Mutating a minibinder against a MerR-type helix-turn-helix protein

The target is an HTH MerR-type domain-containing protein, and the sequence used may be just one domain of it. The binder is a 94-residue minibinder with three helices.

Target sequence: MNKKATEKDKILTIGELAEVSGVRHTTLKYYTELGILSFSQEGERLTRKYKEEETLDRLEKIKELKGKRLTIKEIVEYFNNSSNEG

Starting binder: SKSSSKPLSDEEILELAVDLFFELLENLLKKNGLKPEEIDDDEIDSMFDIVWEEIEKELEENGGKLTKKEIKEILRDMEDELEDIIAEIKKKRQ

Backbone model:
């Protein structure tokens, strides 16, 4: 009965993330460079990897904030403030 | 006339174009006193669409094949156009 926990640990490359999320590769790279998508990297020269469920939830939140007409700068500040208050 | 480099697959072309675009974008933003978060993802997408349109044009002219060197040259040649777009974005922010 722990299949969900194992499946929640699925790890994607940015190309796989683009495919499952429907978000453009350039947009995902931009969000990563801004620090609003989390990734793991085992060494400085290894491919960035994204947790599927966590990252899709973050992308949904970004979409929600854009629907409220926040600028990218305001979205970055939103996540920075949420982390500080957590 | 020079054929020393091997052609890239479509996937390799996209990945290289995205990487080079962001390298160029970061440099142009610095030159213009803008931080990455001061532009929007829609503006990023629009600028990349212009780059990608030029790459597609060059692919058609070169029989569907481009080398890494040719893609780097395309991005280099587009620097002035992208900087003009960034300058317009900066004016809108005033």
């Amino acid at each position: 009965m722990n299949k969900k926990a194992t499946e929640k640990d699925k790890i994607l490359t940015i190309g796989e993330l683009a495919e499952v999320s429907g978000v453009r590769h350039t947009t995902l790279k931009y969000y990563t460079e801004l620090g609003i998508l989390s990734f793991s990297q085992e060494g400085e020269r290894l491919t960035r990897k994204y947790k599927e469920e966590e990252t899709l939830d973050r992308l949904e939140k970004i979409k929600e904030l854009k629907g409220k007409r926040l600028t990218i700068k305001e979205i970055v500040e939103y996540f920075n403030n949420s982390s500080n208050e957590g | 006339s020079k054929s020393s480099s091997k052609p890239l697959s479509d996937e390799e072309i996209l990945e290289l174009a995205v990487d080079l675009f962001f390298e160029l974008l970061e440099n142009l933003l610095k030159k213009n006193g803008l931080k990455p978060e001061e532009i929007d993802d829609d503006e990023i997408d629009s600028m990349f669409d212009i780059v990608w349109e030029e790459i597609e044009k060059e692919l058609e002219e070169n029989g569907g094949k481009l080398t890494k060197k040719e893609i780097k040259e395309i991005l280099r040649d587009m620097e002035d156009e992208l900087e003009d777009i960034i300058a317009e974005i900066k004016k809108k922010r005033q």

The site is mostly helical. It centres on the target stretch from R24 to L34, which includes the tyrosines Y30 and Y31, and extends to target K66 and the segment from L70 to V76. All structures here, and all verdicts on whether a change strengthens, weakens or preserves binding, come from computation rather than measurement. Each variant is compared with the parent sequence, meaning the best design so far, and mutations are always in the binder.

The first variant combines D19E and F48H. Binder D19, in helix 1, forms a salt bridge with target K29, while F48, in helix 2, rests against target T26. The pair is predicted to be very harmful, and no reliable bound arrangement emerges. Glutamate keeps the charge but has a longer reach, and histidine is more polar than phenylalanine; either could be responsible.

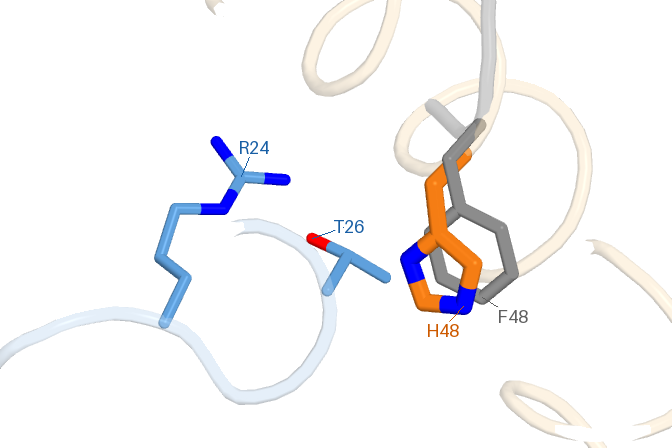
Close-up of F48H with target R24 and T26, showing the old side chain in gray, the new one in orange and target residues in blue. These views use one predicted model apiece and draw its polar contacts as dashes; the description keeps to bonds found in a majority of the models.

Next come E26F and P36L. Binder E26, in helix 1, sits near the like-charged target E33, and the loop residue P36 makes a backbone hydrogen bond to target Y30. This variant is predicted to be helpful and becomes the parent sequence. F26 now lies against target E33, and L36 keeps the hydrogen bond while touching target Y30, E33 and L34. Relief of charge repulsion and added nonpolar contact are both plausible causes, and their shares cannot be separated.

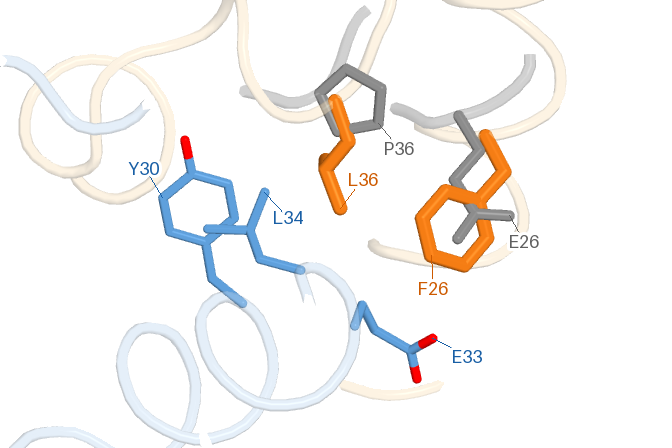
Close-up of P36L and E26F with target Y30, E33 and L34.

D19V and D49G each remove an acid from a salt bridge, with target K29 and R24 respectively. Together they are predicted to be strongly harmful, leaving no trustworthy model of the complex. Lost charge pairing is a likely reason, and glycine may also loosen helix 2.

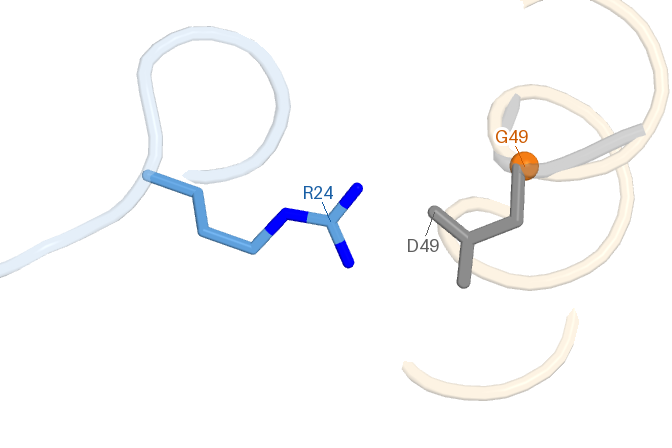
Close-up of D49G with target R24, the variant overlaid on the earlier design's pose.

D41P and I44G both fall in helix 2. Binder D41 touches target Y30, hydrogen-bonds to Y31 and pairs with K66, while binder I44 also leans on Y30. The combination is predicted to be harmful. P41 contacts target Y30 and I72 but makes neither polar interaction, and G44 only grazes Y30. Poorer coverage of the tyrosines probably contributes.

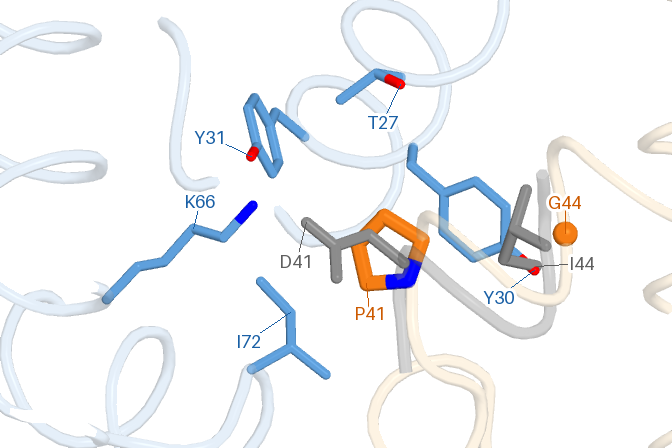
Close-up of D41P and I44G with target T27, Y30, Y31, K66 and I72.

D19L replaces the partner of target K29, and I44W enlarges a side chain lying against target Y30. This pairing is predicted to be severely harmful, and the binder cannot be placed with confidence. Leucine cannot form the salt bridge, and tryptophan may be too bulky at position 44.

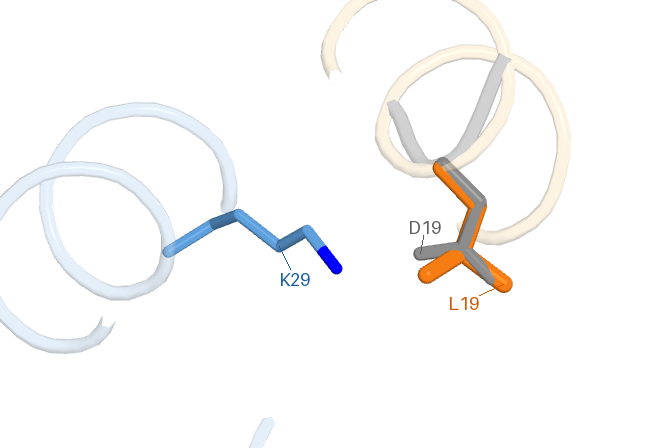
Close-up of D19L with target K29, the variant overlaid on the earlier design's pose.

In helix 1, L14I alters a residue touching target H25, and F22V one that spans target T26, K29 and Y30. The result is predicted to be very harmful. I14 still meets H25, but V22 reaches only K29. The lost contacts point toward position 22, where valine seems too short to stand in for the ring.

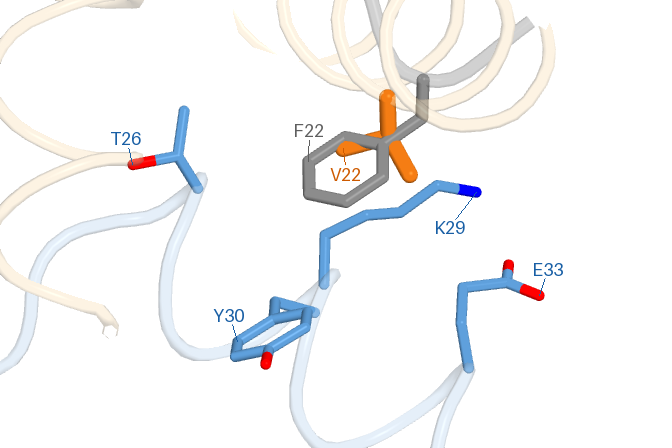
Close-up of F22V with target T26, K29, Y30 and E33.

E37I changes a loop residue resting on target K73, and E73Q changes a helix 3 residue with no lasting target contact. The variant is predicted to be harmless, with no clear gain, so the parent sequence stays. I37 touches target L34, K73 and V76, but binder L36 loses its backbone hydrogen bond to target Y30. Gain and loss may roughly cancel.

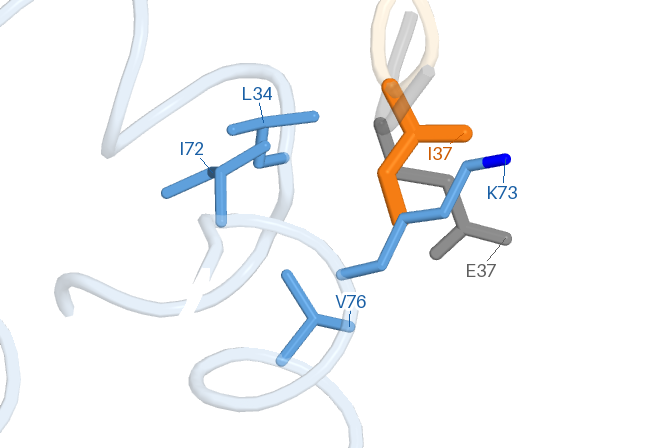
Close-up of E37I with target L34, I72, K73 and V76.

D40V affects a loop residue that just brushes target Y30 and I72, and I44D puts a charge where isoleucine meets Y30. These mutations are predicted to be harmful. Neither new residue holds a contact, and binder D41 loses its hydrogen bond to target Y31. Binder E11 and E15 pick up contacts around target T13 to G15, suggesting a shifted binder. Aspartate is probably a poor cover for a tyrosine ring.

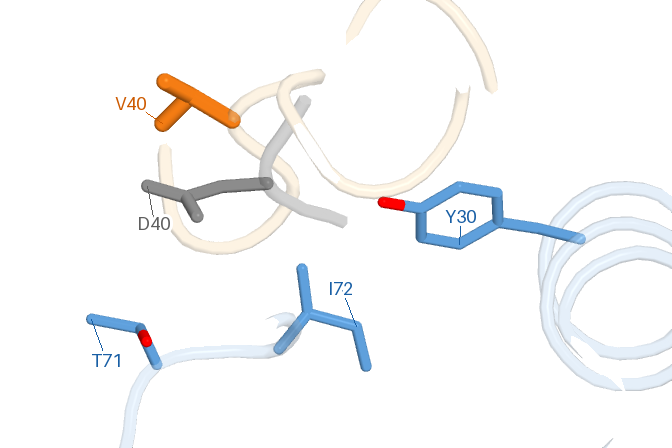
Close-up of D40V with target Y30, T71 and I72.

F48T shrinks the side chain on target T26, while D49E lengthens the acid paired with target R24. This, too, is predicted to be harmful. T48 still touches T26, as binder W52 now does, but E49 makes no stable contact, and binder D45 loses its hydrogen bonds to target T26 and T27. Keeping a charge evidently need not keep its salt bridge.

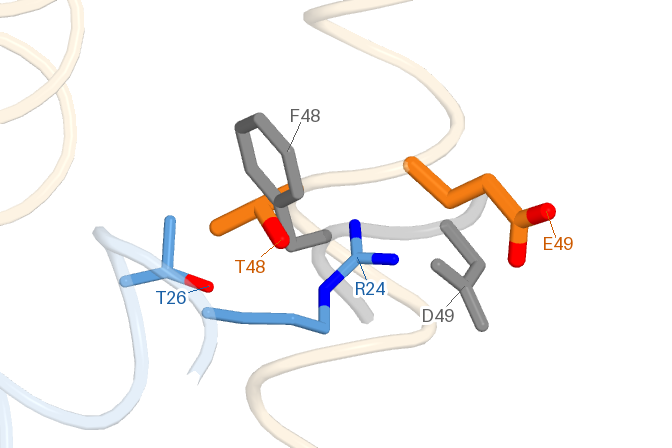
Close-up of F48T and D49E with target R24 and T26.

L36Y and I39V lie in the loop. Both original residues hydrogen-bond to target Y30 through their backbones, and L36 also fits against target Y30, E33 and L34. The changes are predicted to be strongly harmful, with no dependable binding geometry. Tyrosine may crowd the leucine's space, or valine may alter the loop's shape.

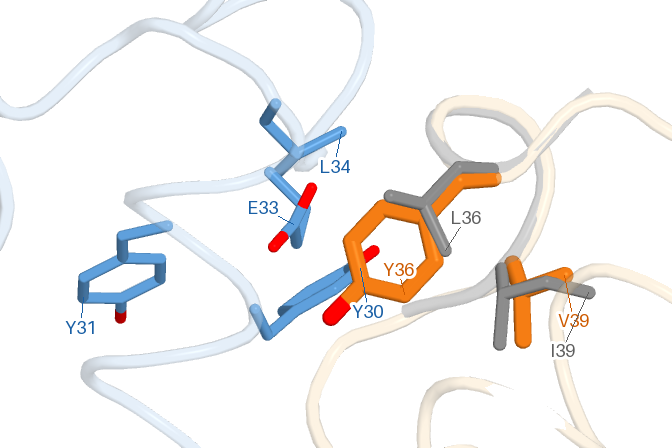
Close-up of L36Y and I39V with target Y30, Y31, E33 and L34, the variant overlaid on the earlier design's pose.

E37I returns, now with D41W. Binder E37 touches target K73, and D41 engages target Y30, Y31 and K66. This combination is predicted to be helpful, and both mutations enter the parent sequence. I37 again meets target L34, K73 and V76. W41 gives up the salt bridge but keeps a hydrogen bond to target Y31 and spreads across Y30, Y31, K66, T71, I72 and I75. Some contacts lapse, including the backbone bond from binder L36. Since E37I brought no gain alongside E73Q, tryptophan is the likelier driver: its broad ring can cover nonpolar surface while still donating a hydrogen bond.

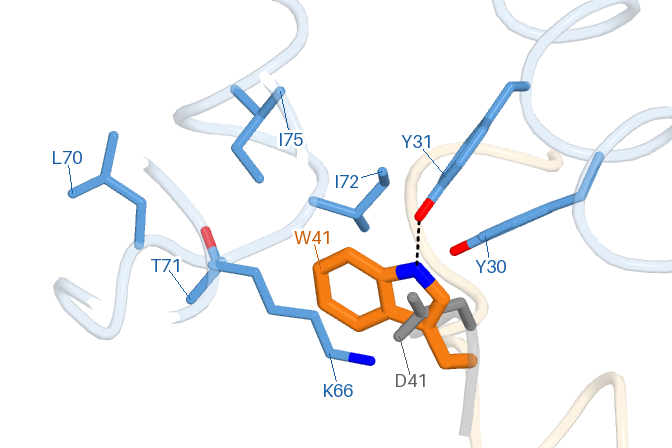
Close-up of D41W with target Y30, Y31, K66, L70, T71, I72 and I75.

I39L changes a residue whose backbone bonds to target Y30, and W41V removes the ring lying between the target's tyrosines and I72. The variant is predicted to be harmful. L39 retains the backbone bond, but V41 reaches only target T27 and Y30. Binder F22 and D45 regain contacts with target T26, apparently too little to replace the tryptophan.

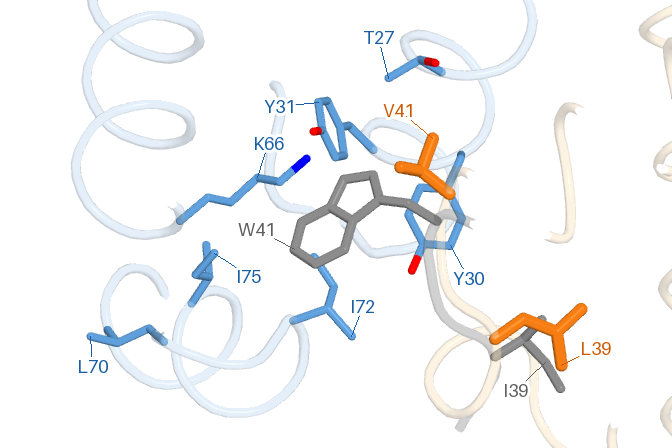
Close-up of W41V and I39L with target T27, Y30, Y31, K66, L70, I72 and I75.

L14K and F48S put polar side chains where the binder touches target H25 and T26, respectively. They are predicted to be harmless, and the parent sequence is kept. Both contacts persist, and binder F22 regains T26. Neither position seems to need a large hydrophobic residue here, which hints that the earlier losses with F48H and F48T owe more to their companion mutations.

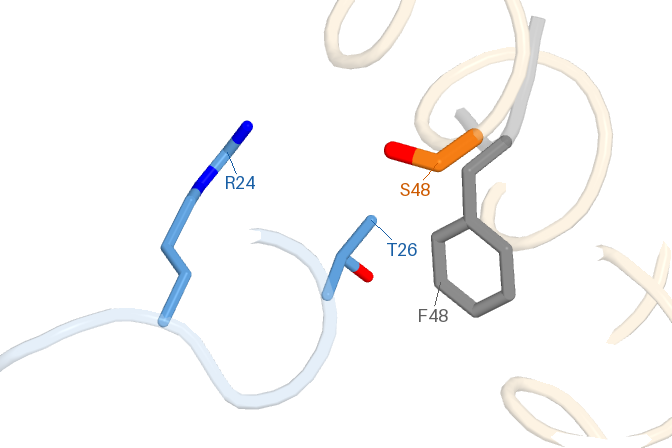
Close-up of F48S with target R24 and T26.

D42E, in helix 2, and R93L, in helix 3, change residues with no persistent target contact. The pair is predicted to be harmful. E42 only skims target K66, and L93 stays clear of the target. Binder W41, however, leaves target Y31 for T26 and T27, and binder I39 loses its backbone bond to target Y30. That rearrangement may explain the cost, though the contacts do not reveal its cause.

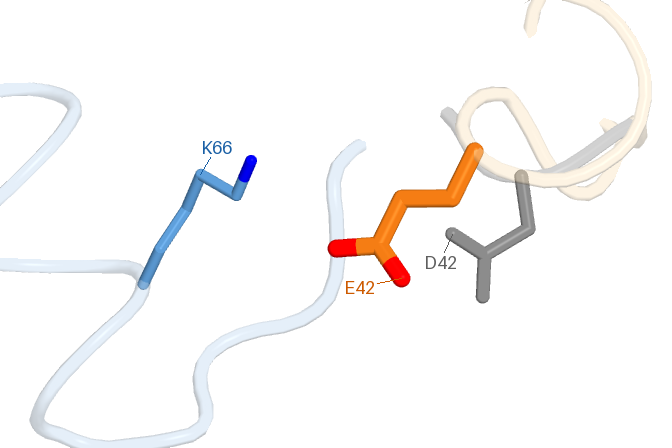
Close-up of D42E with target K66.

D19G removes the salt bridge to target K29, and L36A trims the side chain against target Y30, E33 and L34. Predicted to be very harmful, this variant yields no credible docked structure. Both lost interactions could matter, and glycine may weaken helix 1.

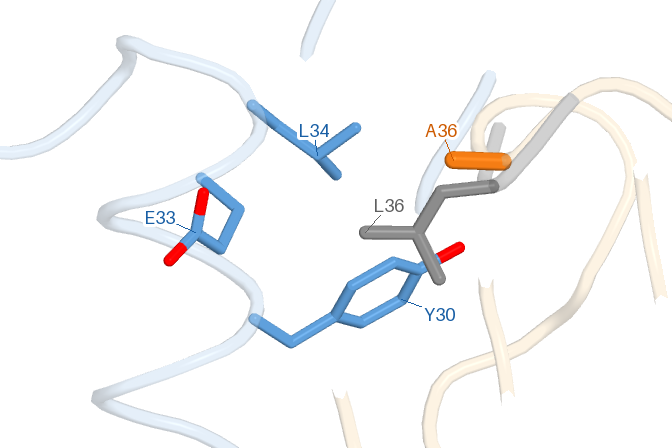
Close-up of L36A with target Y30, E33 and L34.

K6R changes a loop residue without stable target contact, while W41A strips away the ring's contacts with the target's tyrosines, K66, T71, I72 and I75. The outcome is predicted to be harmful. R6 also makes no lasting contact, and A41 touches only target Y30, so the missing tryptophan is the probable cause.

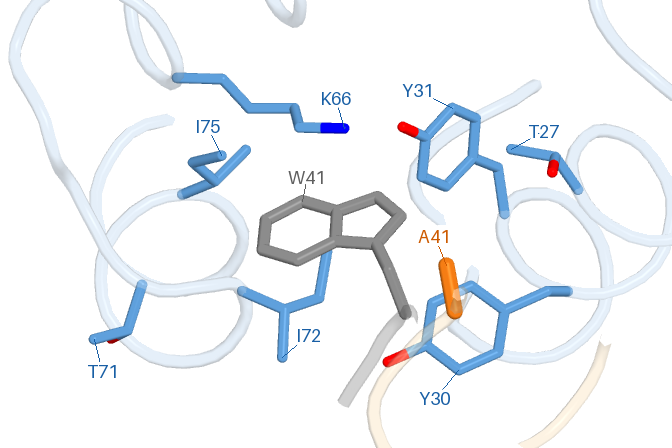
Close-up of W41A with target T27, Y30, Y31, K66, T71, I72 and I75.

W41A is then paired with F48Y, altering both that broad contact and the ring on target T26. Again the variant is predicted to be harmful. Y48 keeps T26, and A41 is left with only target Y30. A similar loss with a different companion strengthens the case for tryptophan.

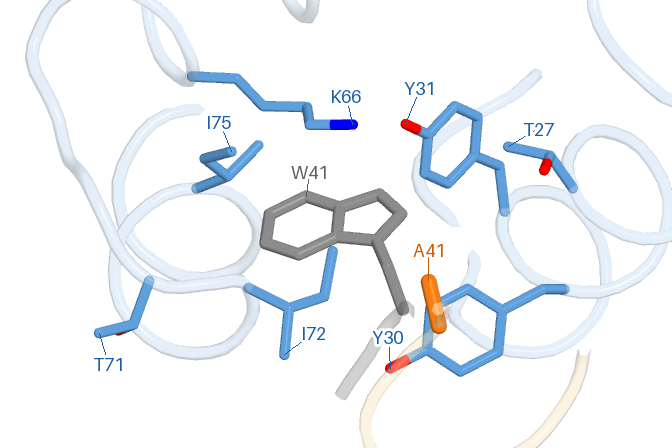
Close-up of W41A with target T27, Y30, Y31, K66, T71, I72 and I75.

F22A removes the ring against target K29 and Y30, and L36Q makes the residue beside target Y30, E33 and L34 polar. Together they are predicted to be severely harmful, and no convincing complex forms in the model. Both take nonpolar cover away from Y30, which may be the shared problem.

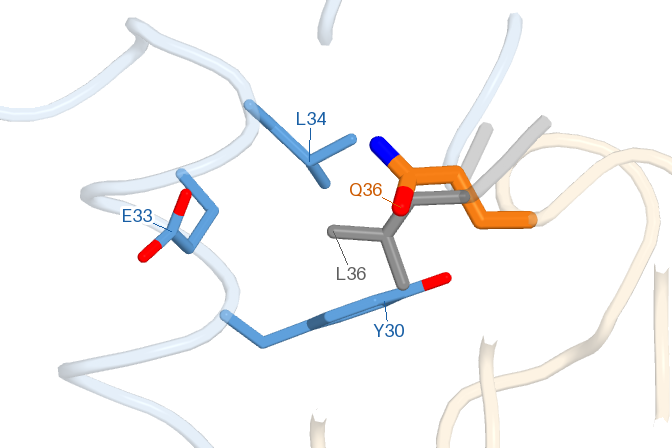
Close-up of L36Q with target Y30, E33 and L34.

The best design overall carries E26F, P36L, E37I and D41W. It is predicted to bind far better than the start, with a confidently modelled interface.

Final binder: SKSSSKPLSDEEILELAVDLFFELLFNLLKKNGLKLIEIDWDEIDSMFDIVWEEIEKELEENGGKLTKKEIKEILRDMEDELEDIIAEIKKKRQ

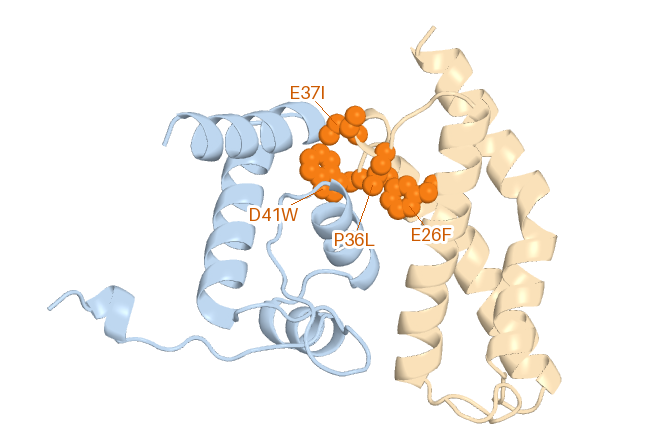
The whole final complex, with the target in pale blue, the binder in pale orange and side chains that differ from the start as orange spheres.

The predictions favor a binder that surrounds target Y30 with nonpolar side chains, supplied here by F22, L36, W41 and I44, together with a backbone hydrogen bond from I39. The best-supported preference is tryptophan at binder position 41, bridging target Y31, I72 and I75. Phenylalanine at 26 accompanies the gain near target E33, and isoleucine at 37 suits target L34 and V76, though neither has a demonstrated benefit alone.

Around this core, the predictions favor keeping binder D19 opposite target K29, and binder D45 and D49 near target R24. Every variant that changes D19, even to glutamate, loses a reliable pose, although each also carries another mutation. Binder positions 14 and 48 look more tolerant. The changes to avoid appear to be shrinking F22 or W41, replacing L36 or I44, lengthening or removing the salt-bridging aspartates, and placing an acid beside target E33.